Interviewer: The target is the theta subunit of DNA polymerase III from Escherichia coli O157:H7: MLKNLAKLDQTEMDKVNVDLAAAGVAFKERYNMPVIAEAVEREQPEHLRSWFRERLIAHRLASVNLSRLPYEPKLK

The starting design is an 89-residue minibinder: SKMKRKMIKNLKAEQDKLLEKLEEAAAKSKDAKAFMKLIQKLKDFAKEPLDAIENSGEDDDEAVAADLSWLWNIVKSTAKAILKLIKKS

Structure prediction before any mutation:
Amino acid sequence: MLKNLAKLDQTEMDKVNVDLAAAGVAFKERYNMPVIAEAVEREQPEHLRSWFRERLIAHRLASVNLSRLPYEPKLK
Amino acid sequence: SKMKRKMIKNLKAEQDKLLEKLEEAAAKSKDAKAFMKLIQKLKDFAKEPLDAIENSGEDDDEAVAADLSWLWNIVKSTAKAILKLIKKS
Repeated sequence: MLKNLAKLDQTEMDKVNVDLAAAGVAFKERYNMPVIAEAVEREQPEHLRSWFRERLIAHRLASVNLSRLPYEPKLK
Repeated sequence: SKMKRKMIKNLKAEQDKLLEKLEEAAAKSKDAKAFMKLIQKLKDFAKEPLDAIENSGEDDDEAVAADLSWLWNIVKSTAKAILKLIKKS
């Protein structure tokens, strides 16, 4: 049965796509662009929604750590 | 600002080079069609943030560089993940 191998490949590709969706949400939030994180989560495959939430947390954290540029921790 | 335009132009060029190499690798895969779709998602992802940064009122070079660096890190790490999957296929 080759289904298991094809299923693994599809799952890994889906995880990349879900990660990009999470990155897009975090970027739009950083730039005050219109986005509803819950709506984007609902669009993800059900078994990858926890992965979406995990990645969104990671991207939001990276966004905060990079800078709050009118907030200027040490750059401005 | 002039520096902002330069940084954005340079990033667009680097992204284009990376995406072309990724598409070349995907074209050799048995799953080329699926990888091309995933690469198109990465391309679509990259366009909106670049346009947003370009059209923002932010002219502080360090602020712009930080935003572009964040975007570039996502694009690079995603392309690396896709390339890994291409090599496994």

Where do they meet?

Designer: The binder's second and third helices lie along a mostly helical stretch of theta. Binder Leu38 rests on target Met13 and Val16, binder Phe45 on target Leu20 and Ala23, and binder Trp70 on a patch around target Phe27. The structures and binding effects described here come from computation, not measurement.

Interviewer: Give a verdict on K41Q: tighter, looser, or the same predicted binding?

Designer: About the same. On the binder's second helix, Lys41 only grazes target Asn17 and Leu20. Glutamine's amide hydrogen-bonds to that asparagine, but binder Thr78 loses its contact with target Leu20, perhaps offsetting the gain. The starting design remains the baseline.

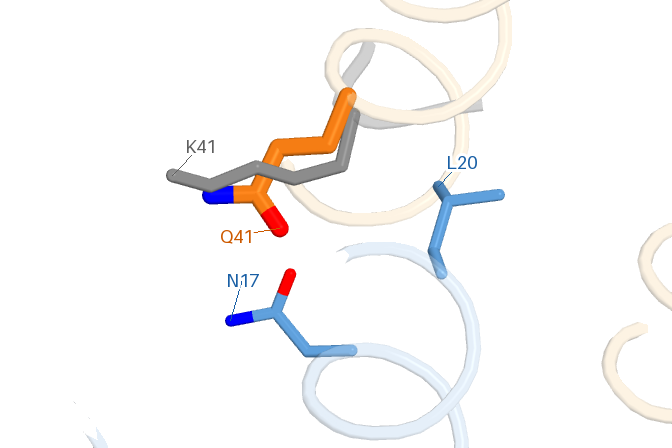
K41Q beside target Asn17 and Leu20, with the old side chain gray, the new one orange and target residues blue. Each close-up shows one of several predicted models, with close polar atoms joined by dashes; the text follows the consensus of the predictions, so the two can differ.

Interviewer: Does L38Y compromise recognition of the target?

Designer: Yes, predicted recognition suffers, so leucine stays. This second-helix residue sits against target Met13 and Val16. Tyrosine hydrogen-bonds to target Gln10 and Asp14 but leaves Val16, while binder Ala34 and Phe35 lose target Met13. The larger ring probably disturbs hydrophobic packing that is worth more than the new bonds.

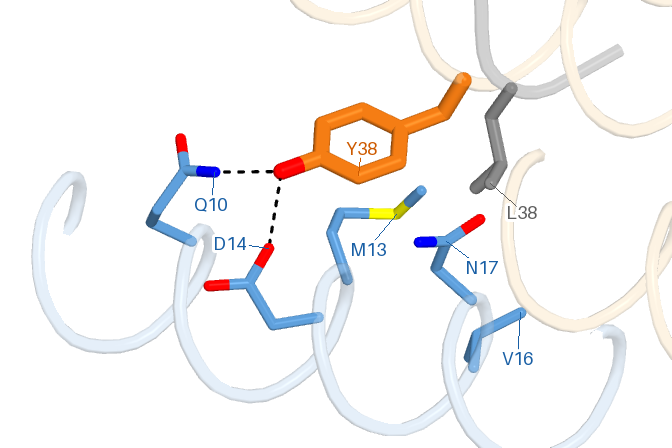
L38Y with target Gln10, Met13, Asp14, Val16 and Asn17.

Interviewer: Judge the K41N/L85I candidate: does binding drop?

Designer: No, it is predicted to climb, and this becomes the baseline. Binder Asn41 hydrogen-bonds to target Asn17, which lysine hardly reaches. On the third helix, Ile85 touches target Glu12 and Met13, just as leucine does. The short amide or the differently branched side chain may fit better, but their effects can't be separated.

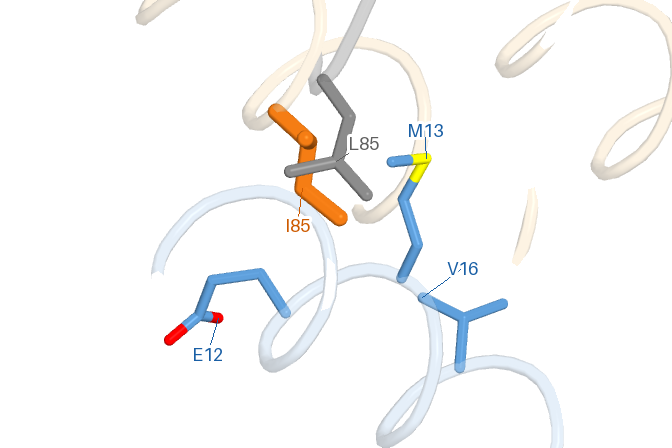
L85I with target Glu12, Met13 and Val16.

Interviewer: What is the verdict on T78L: tighter, looser, or the same?

Designer: Looser in the prediction, so it is discarded. Third-helix Thr78 touches target Leu20, and leucine reaches target Asp19 as well, placing a greasy group against a charge. That mismatch may be costly, as may the hydrogen bond lost between binder Asp67 and target Tyr31.

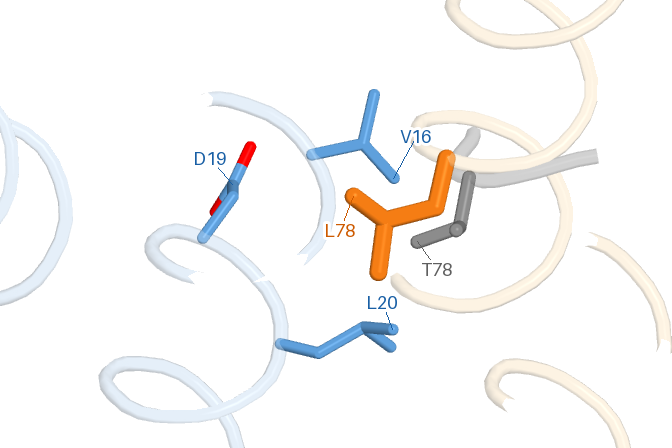
T78L with target Val16, Asp19 and Leu20.

Interviewer: Does P49R compromise recognition?

Designer: Yes, modelled recognition is compromised, and the baseline stands. Proline and arginine both lean on target Phe27 from the second helix. With arginine, however, binder Glu48 loses target Met33 and binder Ala52 loses target Tyr31. A long, charged side chain may unsettle this largely nonpolar patch.

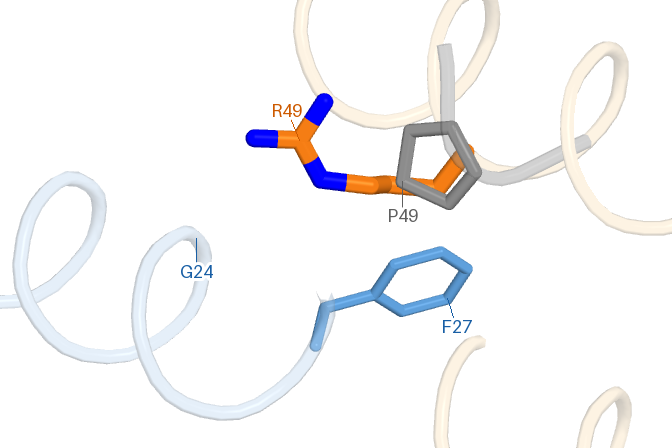
P49R with target Gly24 and Phe27.

Interviewer: Judge S56K: does binding drop?

Designer: No, predicted binding holds steady, and serine stays. Second-helix Ser56 just brushes target Tyr31, whereas lysine's longer chain lies against it. Meanwhile binder Trp70 loses target Arg30, so the changes may cancel.

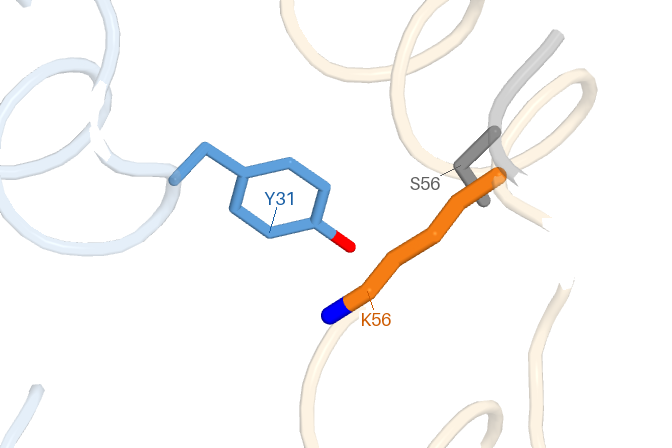
S56K with target Tyr31.

Interviewer: Is D31N/A34I tighter, looser, or the same?

Designer: Slightly tighter, as computed, and both substitutions join the baseline. Asp31, in a binder loop, sits near target Asp9, another negative charge. Neutral asparagine removes that likely repulsion and touches target Leu8, as binder Phe35 now does. Second-helix Ile34 keeps alanine's contact with target Met13 and offers more hydrophobic surface. Either substitution could be responsible.

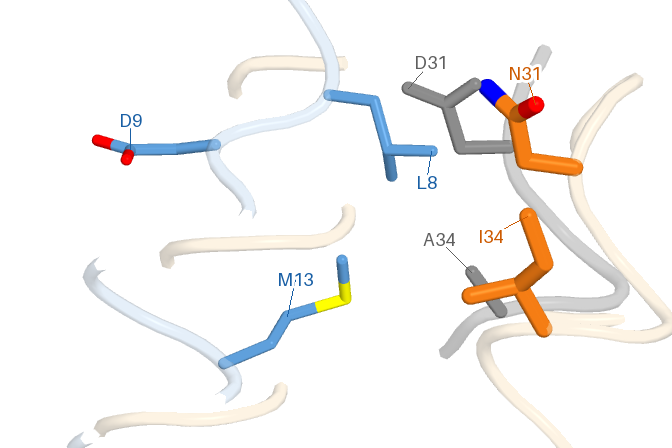
D31N/A34I with target Leu8, Asp9 and Met13.

Interviewer: Does I34A/K88S compromise recognition?

Designer: No, predicted recognition is essentially unaffected, and the baseline is unchanged. Binder Ala34 still meets target Met13, though binder Asn31 and Phe35 let go of target Leu8. Third-helix Lys88 only skims target Lys7, and serine makes no lasting contact. These peripheral contacts seem to count for little.

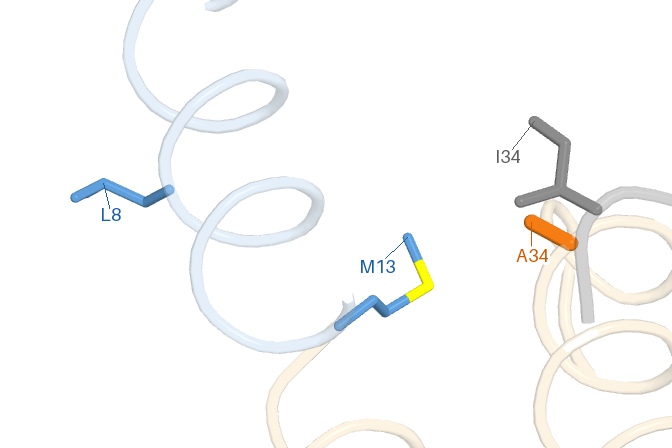
I34A with target Leu8 and Met13.

Interviewer: Judge D67G/S89W: does binding drop?

Designer: Yes, it is predicted to drop, so neither is kept. Third-helix Asp67 forms a salt bridge with target Arg30 and a hydrogen bond to target Tyr31. Glycine forfeits both and tends to destabilize helices. At the binder's tail, Ser89 hardly meets theta, while tryptophan engages target Ala6 and Asp9. Losing aspartate is the likelier cause, though this candidate doesn't isolate it.

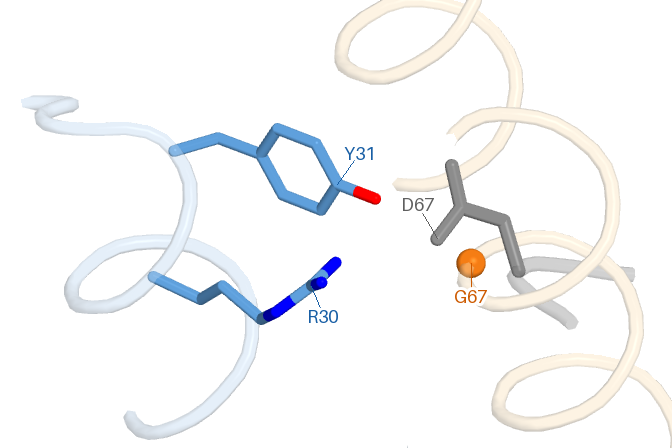
D67G with target Arg30 and Tyr31.

Interviewer: Give a verdict on E62A: tighter, looser, or the same?

Designer: About the same in the model, so glutamate stays. Neither side chain holds a stable contact with theta from this third-helix position, which may be why removing the charge matters little.

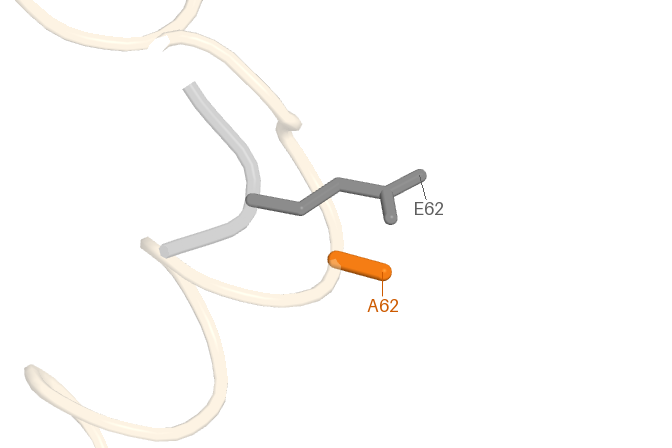
E62A, with no target residue near enough to draw.

Interviewer: Does P49Q/I85L compromise recognition?

Designer: No, it is expected to stay much the same, and the baseline holds. Binder Gln49 takes over proline's contact with target Phe27, and binder Leu85 keeps isoleucine's with target Glu12 and Met13. Theta's Phe27 gains some binder neighbours and loses others, with no evident net benefit.

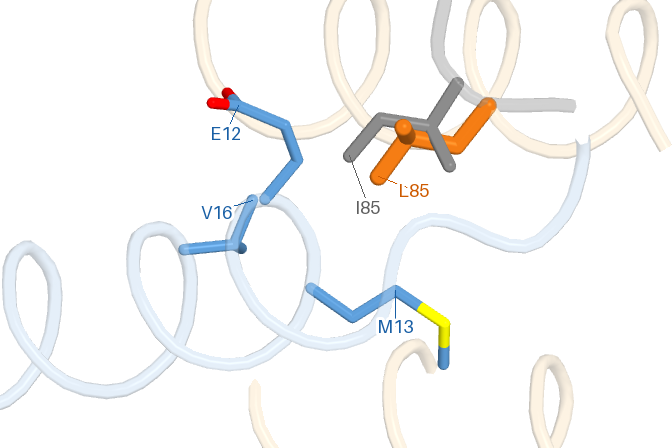
I85L with target Glu12, Met13 and Val16.

Interviewer: Judge T78K: does binding drop?

Designer: No, predicted binding climbs, giving a new baseline. Where threonine touches only target Leu20, lysine runs along target Val16, Asp19 and Leu20 and forms a salt bridge with the aspartate. Its hydrocarbon stem and positive tip probably suit this mixed surface, whereas leucine in the same position offers the charge no partner.

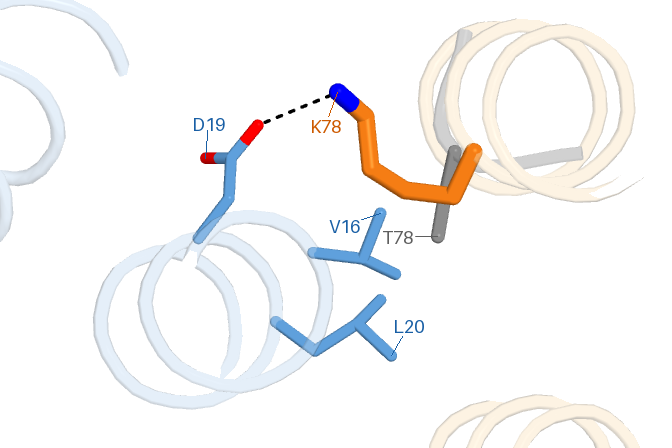
T78K with target Val16, Asp19 and Leu20.

Interviewer: And E48F/E62Q: tighter, looser, or the same?

Designer: The same, roughly, by prediction, so neither carries forward. Second-helix Glu48 forms a salt bridge with target Lys28 and touches target Met33. Phenylalanine gives up the bridge but lies against both residues and target Phe27, possibly an even trade. Binder residue 62 goes from marginal contact to a backbone hydrogen bond with target Arg68.

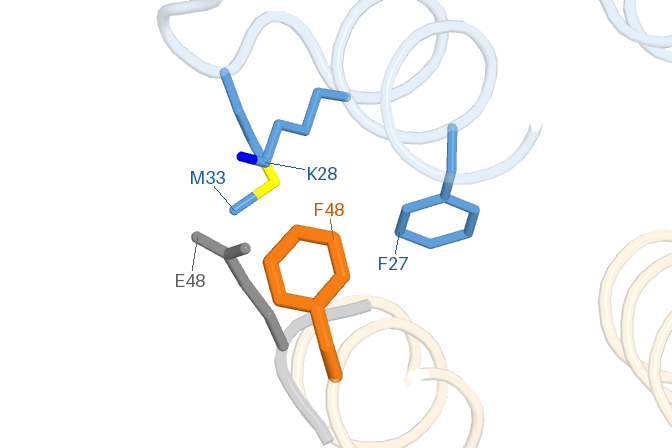
E48F with target Phe27, Lys28 and Met33.

Interviewer: Does P49Q alone compromise recognition?

Designer: No, predicted recognition improves slightly, and it enters the baseline. Glutamine rests on target Phe27 as proline does, and binder Glu48 loses target Met33, so the contacts don't explain the gain. Glutamine may suit a helix better than proline without bringing arginine's charge. Its earlier neutral showing comes with binder Leu85 and Thr78, so context may matter.

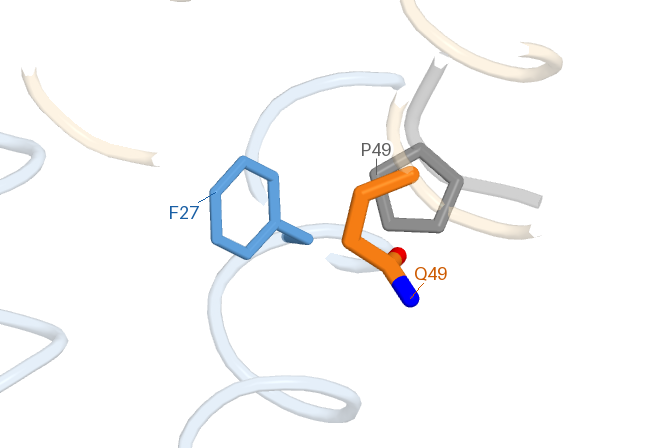
P49Q with target Phe27.

Interviewer: Which design is best overall?

Designer: That candidate, which carries D31N/A34I/K41N/P49Q/T78K/L85I. It is predicted to bind far better than the starting design, with a confidently modelled interface. Its sequence is: SKMKRKMIKNLKAEQDKLLEKLEEAAAKSKNAKIFMKLIQNLKDFAKEQLDAIENSGEDDDEAVAADLSWLWNIVKSKAKAILKIIKKS

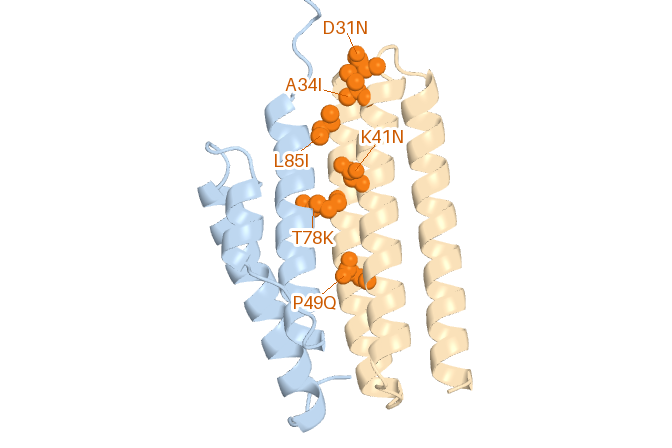
The final complex, with the target pale blue, the binder pale orange and side chains that differ from the start as orange spheres.

Interviewer: What does this target want from a binder?

Designer: The predictions favor a hydrophobic strip, with binder Ile34, Phe35, Leu38 and Ile85 around target Met13, binder Leu42 and Phe45 on target Leu20, and binder Trp70, Leu71 and Ile74 against target Phe27. Beside it they favor matched polar partners: a small amide at binder position 41 for target Asn17, lysine at 78 for target Asp19, and aspartate at 67 for target Arg30 and Tyr31. They lean more mildly toward neutral amides at binder positions 31 and 49. The support for positions 31, 34, 41, 67 and 85 comes from paired substitutions, so it is less certain.

They disfavor tyrosine at binder position 38, leucine at 78, arginine at 49 and probably glycine at 67. An extra contact alone is often not enough: the predictions favor one that suits the local chemistry and preserves the packing around it.